Q: The target is the phosphohistidine phosphatase SixA from an Elusimicrobiota bacterium.

Target sequence: MQVLIVRHAAAGDRAEWSKKGKPDEIRPLTQKGRDKWRQAAKGLCALVDKIDVIVSSPLARAIETADILHKRFPSAKLEKLEALRPGGEAAPVFARLGEADGPAVVAFVGHEPDLSALLARMLTGEPDSFADLRKGSTALVEFEAAPKPGRGVLRWLLQPSQLRRMA

Starting minibinder: MSEELRRLVEEFAEQVAGASESNALEVIEAGSRLITKILRARGIPALRRIMEETVRAGTQDAPDPALGELLAEWSIATVQRRLRRDQ

Predicted starting complex, target first:
Amino acid sequence: MQVLIVRHAAAGDRAEWSKKGKPDEIRPLTQKGRDKWRQAAKGLCALVDKIDVIVSSPLARAIETADILHKRFPSAKLEKLEALRPGGEAAPVFARLGEADGPAVVAFVGHEPDLSALLARMLTGEPDSFADLRKGSTALVEFEAAPKPGRGVLRWLLQPSQLRRMA
Amino acid sequence: MSEELRRLVEEFAEQVAGASESNALEVIEAGSRLITKILRARGIPALRRIMEETVRAGTQDAPDPALGELLAEWSIATVQRRLRRDQ
Repeated sequence: MQVLIVRHAAAGDRAEWSKKGKPDEIRPLTQKGRDKWRQAAKGLCALVDKIDVIVSSPLARAIETADILHKRFPSAKLEKLEALRPGGEAAPVFARLGEADGPAVVAFVGHEPDLSALLARMLTGEPDSFADLRKGSTALVEFEAAPKPGRGVLRWLLQPSQLRRMA
Repeated sequence: MSEELRRLVEEFAEQVAGASESNALEVIEAGSRLITKILRARGIPALRRIMEETVRAGTQDAPDPALGELLAEWSIATVQRRLRRDQ
């Protein structure tokens, strides 16, 4: 099983958005964030043959990131998972991963610092983060057997500028 | 450090030294598998030291120094960003 861990693309300034009195959950990507992520997602096509399911945080910026990714992998199913919200628990994420078929490619779209802790759990079984994911970064983790904490092997972690160079 | 891990570190240093545009992804994947092994065997503080030293040694005679530095940055930047935040 292969797992892609995607941090959502660049969103609008949080402080400016808050001044408008609008909920953070609907704060959108910037145009520049969308454009850069489109190029990075094109670069992902050189690294990944398929995505079977894209599982997103329900926040707008994560959904927009997942939708752009889906345009490059249109056969992928789109799903939402509440556990991918900021502050969500890792156990439901591993439960969802365990429901997938063994040869599946699953993408998770979410937020920092939760995603770097999830990546650490996949590699070591513990949440102590060893790396940060920039907005639009992607990591590929491979599981030879059951997708359980501590059983994943990091294949690569690429920043958005590096992904764009693959396009 | 185990004999297996030492061999992988030496092998990765050689891959970095021989890195080119045509095999850059292969070198990145080797570094990423090594990150996983170092984390499990030694933990986060050792990861930074081992990866930085291994990549530095491998890039001294790289055929394309700019490409060698880019590949080192990809592997090291992953480690360095986290350690910088923890300081």

All structures and binding effects here come from computation, not measurement.

The first variant makes T36->W and R82->S in the binder. T36 hydrogen-bonds to the backbone of target L154, while R82 bonds to the backbone of target S129 and lies against F130 and A131. What happens?

A: It scores far below the starting design, and the prediction cannot place the binder reliably. Tryptophan may crowd the site, and serine probably cannot match arginine's reach, but either could be responsible.

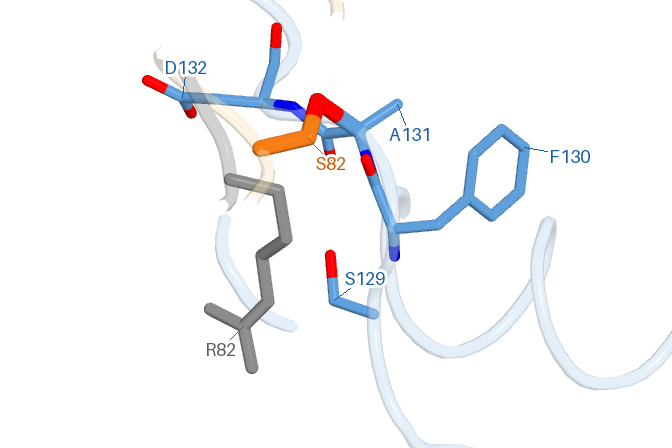
R82->S near target S129, F130, A131 and D132, with the old side chain gray, the new one orange and target residues blue. These views use one predicted model apiece and draw its polar contacts as dashes; only those that persist from model to model count as bonds in the text.

Q: What about I28->Y with S32->N? I28 rests on target W156 and L158; S32 sits against target L154 and R155, hydrogen-bonding to the R155 backbone.

A: Predicted binding is much weaker, with no dependable docked position. Both replacements enlarge side chains facing one target strand, which may spoil a close fit.

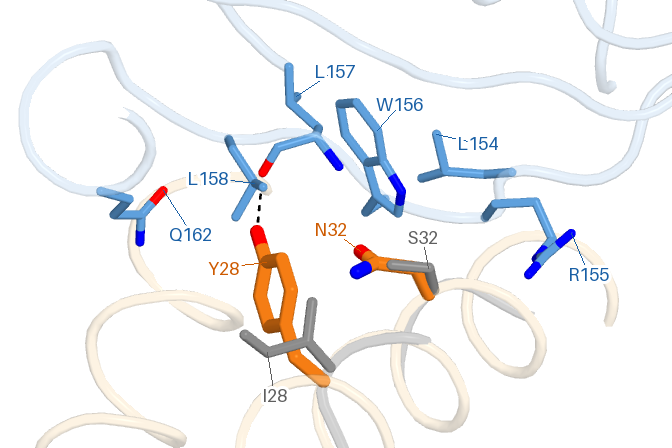
S32->N and I28->Y beside target L154 through L158.

Q: Next come L39->S and L70->S. L39 contacts target T124 and F130, whereas L70 only grazes target R165.

A: This variant comes out behind in the prediction. S39 leaves F130 and just brushes T124, S70 makes no lasting contact, and binder I44 and R82 each lose a contact. Small polar serine probably covers the F130 ring poorly.

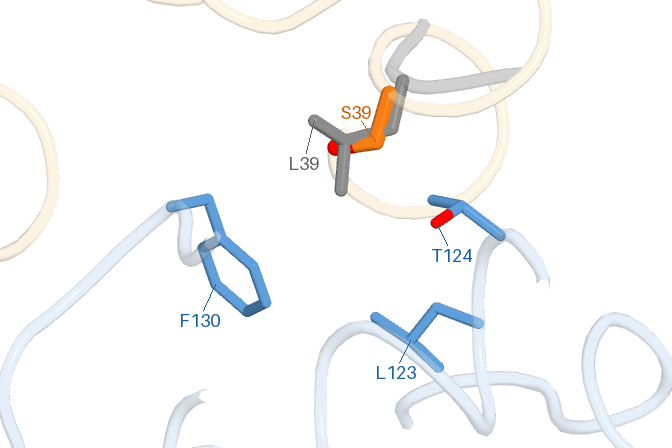
L39->S with target L123, T124 and F130.

Q: Binder L47 also leans on target F130, and R85 forms a salt bridge with target D132. How do L47->R and R85->L fare?

A: They are predicted to be very damaging. Neither new residue holds on to the target, and binder I44 slips off target D128 and F130, although L25 gains target W156. Losing both nonpolar cover and a charge pair plausibly loosens the grip on this loop.

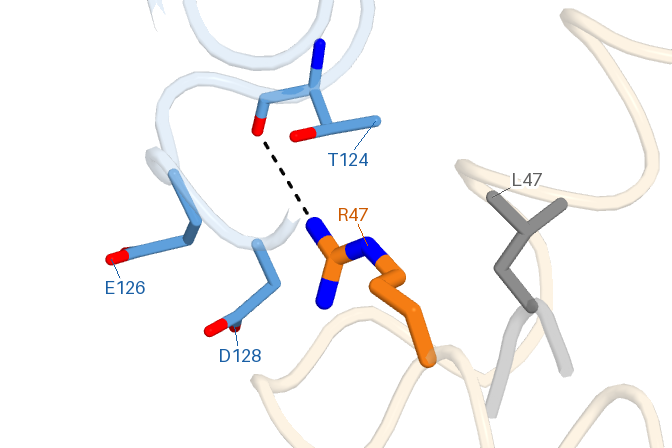
L47->R near target T124, E126 and D128, with the old binder overlaid on the new pose.

Q: And L39->F with L47->A, changing two binder leucines that touch target F130?

A: The pair scores far below the parent sequence, still the starting design. F39 keeps target T124 and F130, but A47 falls out of contact, and binder T36 loses its bond to target L154. Alanine may leave a gap, or phenylalanine may nudge the helix aside.

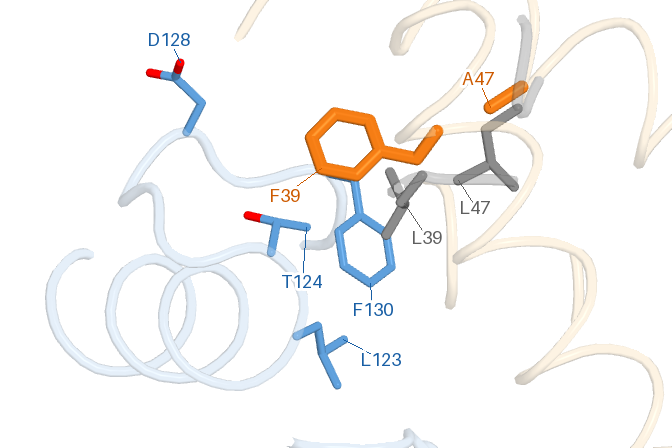
L39->F and L47->A around target L123, T124, D128 and F130.

Q: Take S32->T and R81->K. S32 bonds to the target's R155 backbone, and R81 sits near the similarly positive target R134.

A: The variant is predicted to bind far more weakly, and its placement is uncertain. Both replacements are conservative, and the contacts offer no explanation. Threonine's branch might fit badly against the strand, but its effect is not isolated.

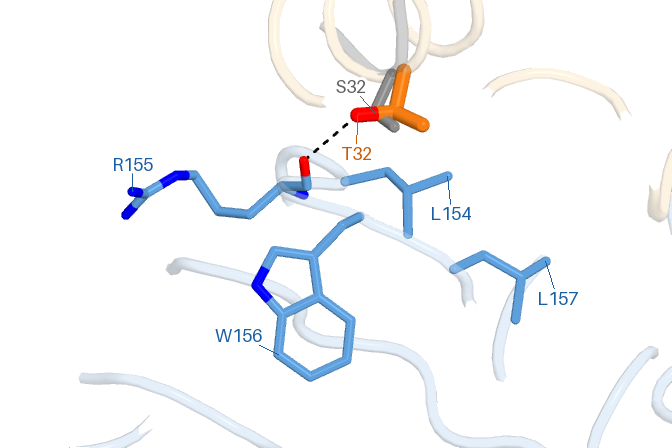
S32->T beside target L154 through L157.

Q: R40 hydrogen-bonds to the backbones of target L123, G150 and G152, and L70 skims target R165. What do R40->I and L70->V do?

A: Together they come out far behind in the prediction. I40 only grazes target L123, V70 grazes target Q162, and binder R82 loses target S129 and A131. Arginine can donate hydrogen bonds to several backbone carbonyls at once and isoleucine's side chain cannot, which likely matters here.

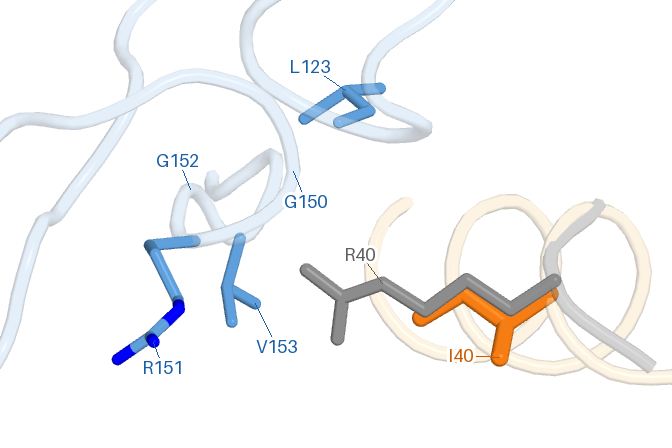
R40->I facing target L123 and G150 through V153.

Q: How about K37->E and A77->E? Neither old residue has a persistent contact with the target.

A: This pair is predicted to be advantageous and becomes the parent sequence. E37 stays out of contact, while E77 lightly touches target R134 and Q159. An acid near that arginine may help, as may the more negative charge overall; the two replacements share the credit.

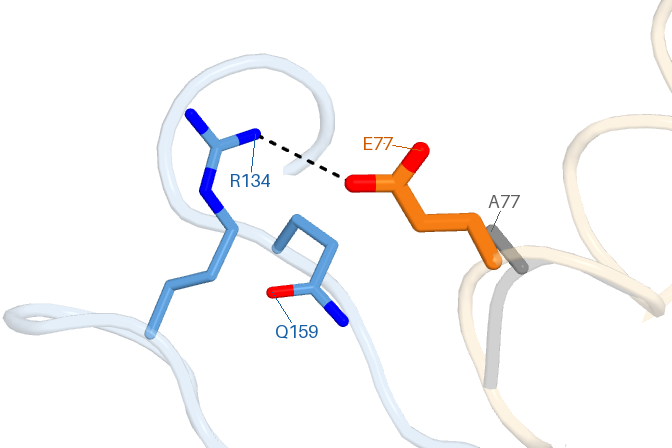
A77->E near target R134 and Q159.

Q: On that new parent sequence, what about E29->R and Q80->V? E29 makes a salt bridge with target R155 and touches W156; Q80 is off the interface.

A: Predicted binding is weaker. R29 still lies against R155, but now puts positive beside positive, and V80 makes no regular contact. Turning attraction into repulsion is the likeliest cause.

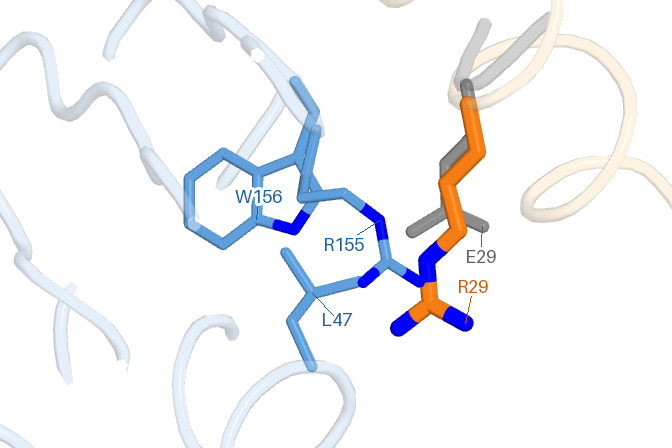
E29->R with target L47, R155 and W156.

Q: Consider E77->F and R81->Y. E77 brushes target R134 and Q159, and R81 lies along R134.

A: The variant scores below the parent sequence. F77 finds no stable partner, and Y81 only skims target F130. Neither ring engages R134, and removing the acid may cost a useful attraction.

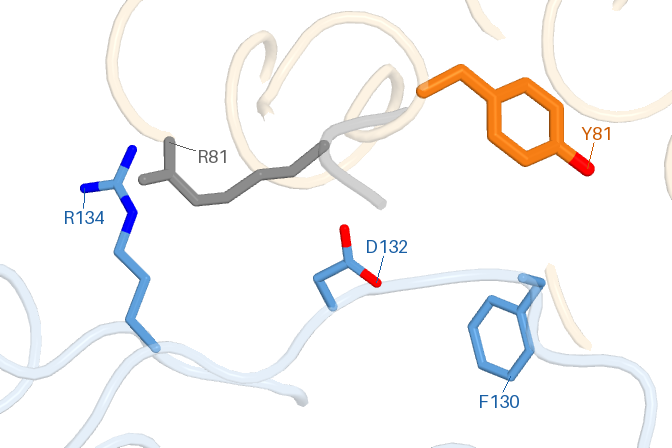
R81->Y among target F130, D132 and R134.

Q: What follows from S75->V and T78->E? S75 has no regular target contact, while T78 rests on target L157.

A: The variant is predicted to bind more tightly, and both replacements carry forward. E78 keeps L157, touches target D132, hydrogen-bonds to target S137 and the R134 backbone, and forms a salt bridge with R134. V75 stays off the target. The polar network looks helpful, but valine could also contribute through the binder's own packing.

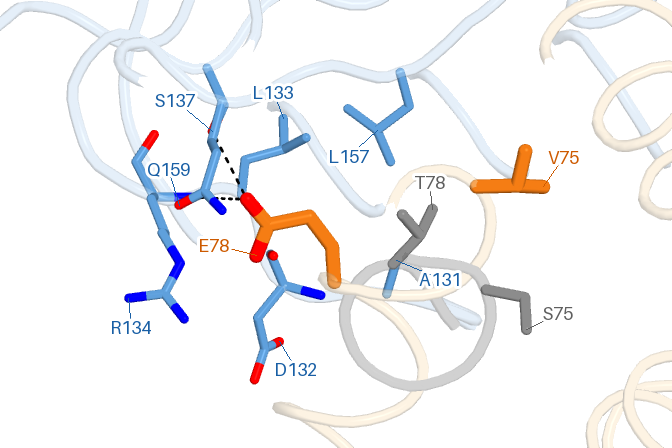
T78->E and S75->V near target D132, R134, S137 and L157.

Q: Now R33->A with T59->V. R33 is close to the positive target R155, and T59 makes no lasting target contact.

A: They are predicted to be tolerated, with no clear gain, so the parent sequence stays. A33 brushes target V153 and L154, V59 remains out of contact, and binder I28 picks up target M166. Any repulsion from R33 seems minor.

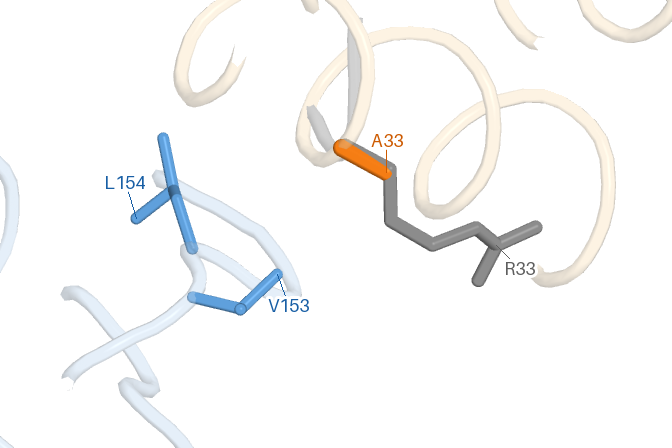
R33->A beside target V153 and L154.

Q: What of L25->I and E78->T? L25 touches target L47 and M166, and E78 has its network with target D132, R134, S137 and L157.

A: The prediction puts this variant about level with the parent sequence. I25 keeps target L47 and trades M166 for W156. T78 retains only L157, and binder R81 and R82 shed some contacts. The glutamate's network may therefore matter less than it appears to, unless I25 compensates.

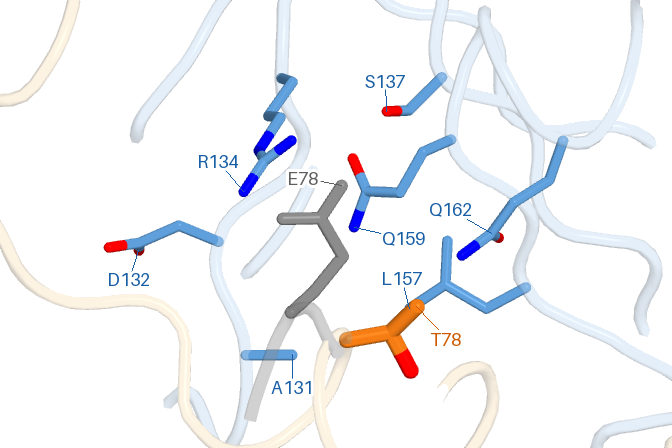
E78->T near target D132, R134, S137 and L157.

Q: Suppose E78->T comes with R33->A instead, changing E78 at target R134 and R33 near target R155?

A: Again predicted binding is essentially unchanged. T78 holds only target L157, A33 grazes target V153 and L154, and binder V79 and R81 lose target F130 and R134, respectively. With threonine tolerated in both pairings, the earlier gain cannot be assigned to E78 alone.

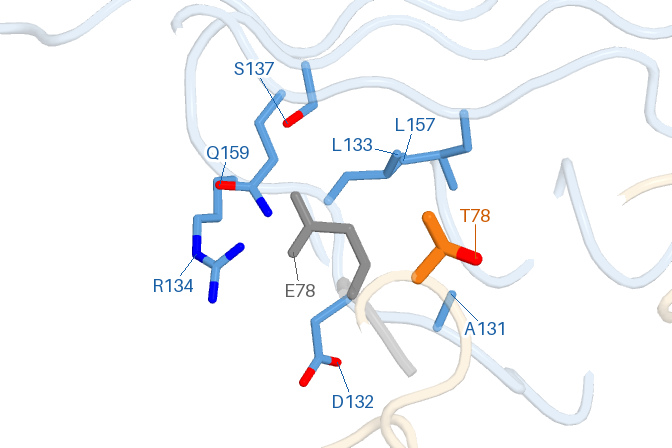
E78->T with target A131 through R134, S137 and L157.

Q: And E10->D with L25->I? E10 is away from the interface, while L25 meets target L47 and M166.

A: It scores about the same as the parent sequence. D10 stays clear of the target, and I25 contacts target L47 and W156. This nonpolar patch seems to accept either isomer.

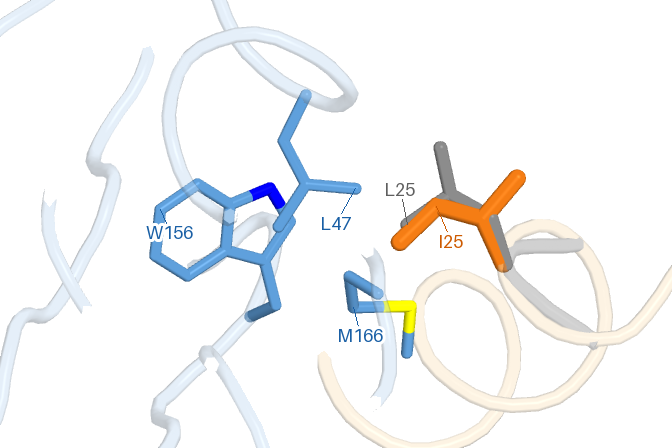
L25->I among target L47, W156 and M166.

Q: In the parent sequence, E29 forms a salt bridge with target R155, and E77 now forms one with target R134. What about E29->L and E77->L?

A: These are predicted to be severely damaging, leaving no trustworthy binding arrangement. Leucine cannot pair with either arginine's charge. That fits the earlier setbacks at both positions, though neither salt bridge is removed on its own.

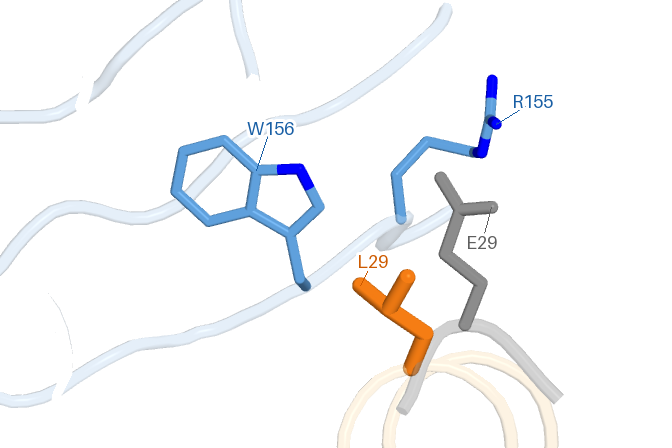
E29->L next to target R155 and W156.

Q: How do L25->W and S32->F do? L25 lies on target L47 and M166; S32 touches target L154 and bonds to the R155 backbone.

A: They come out behind in the prediction. W25 adds target W156 and L158, and F32 spreads across target L154 through L157 but cannot make serine's hydrogen bond. Binder W74 gains target M166, while I28, E29 and L39 each lose a contact. The rings may gain surface at the expense of their neighbors' fit.

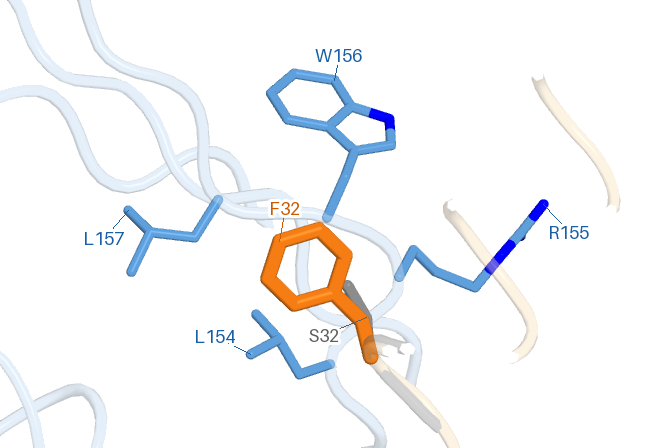
S32->F against target L154 through L157.

Q: What about E78->T with R81->Y? E78 bonds to target R134 and S137, while R81 lies against R134 and hydrogen-bonds to the target's D132 backbone.

A: The pair is predicted to be tolerated, without improvement. T78 keeps only target L157, Y81 grazes D132, and binder R82 loses target A131 and D132. Since Y81 is acceptable here, the earlier setback with E77->F more likely reflects position 77, although the surrounding sequence differs.

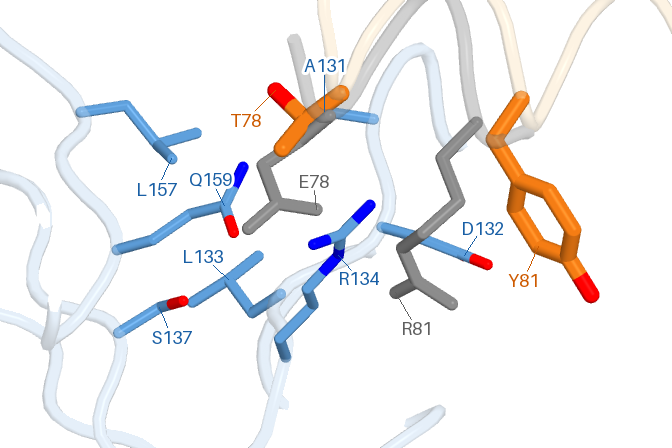
E78->T and R81->Y near target D132, R134, S137 and L157.

Q: Which design is best overall?

A: The one carrying K37->E, S75->V, A77->E and T78->E. It scores far above the starting design, and its interface is predicted with confidence.

Final sequence: MSEELRRLVEEFAEQVAGASESNALEVIEAGSRLITEILRARGIPALRRIMEETVRAGTQDAPDPALGELLAEWVIEEVQRRLRRDQ

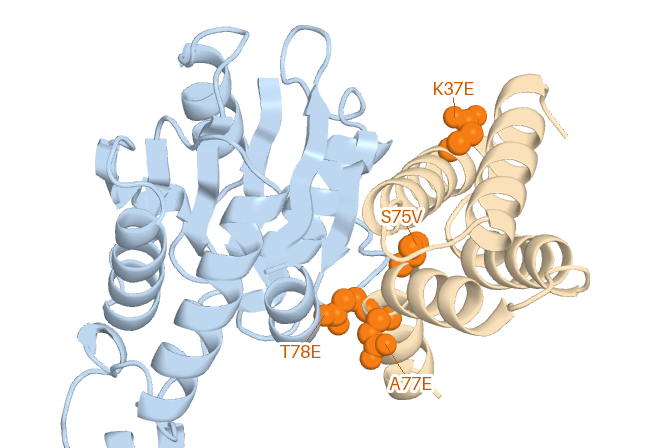
The whole final complex, with the target pale blue, the binder pale orange and side chains that differ from the start as orange spheres.

Q: What does this target want from a binder?

A: The predictions favor a close-fitting helix along the target strand from L154 to L158, with binder I28 providing nonpolar contact and S32 and T36 hydrogen-bonding to the backbone. Around target F130 they favor aliphatic side chains, supplied by binder I35, L39, I44 and L47. Arginine suits binder position 40, where it reaches several backbone groups, and positions 82 and 85, beside target D132. Acids are favored at binder 29 and 77, opposite target R155 and R134.

Binder positions 25, 33, 78 and 81 look more forgiving, accepting isoleucine, alanine, threonine and tyrosine, respectively. Because every variant changes two residues, these individual preferences remain inferences. The predictions argue against enlarging S32, putting small or charged residues in place of the leucines at target F130, and removing R40 or the acids at 29 and 77.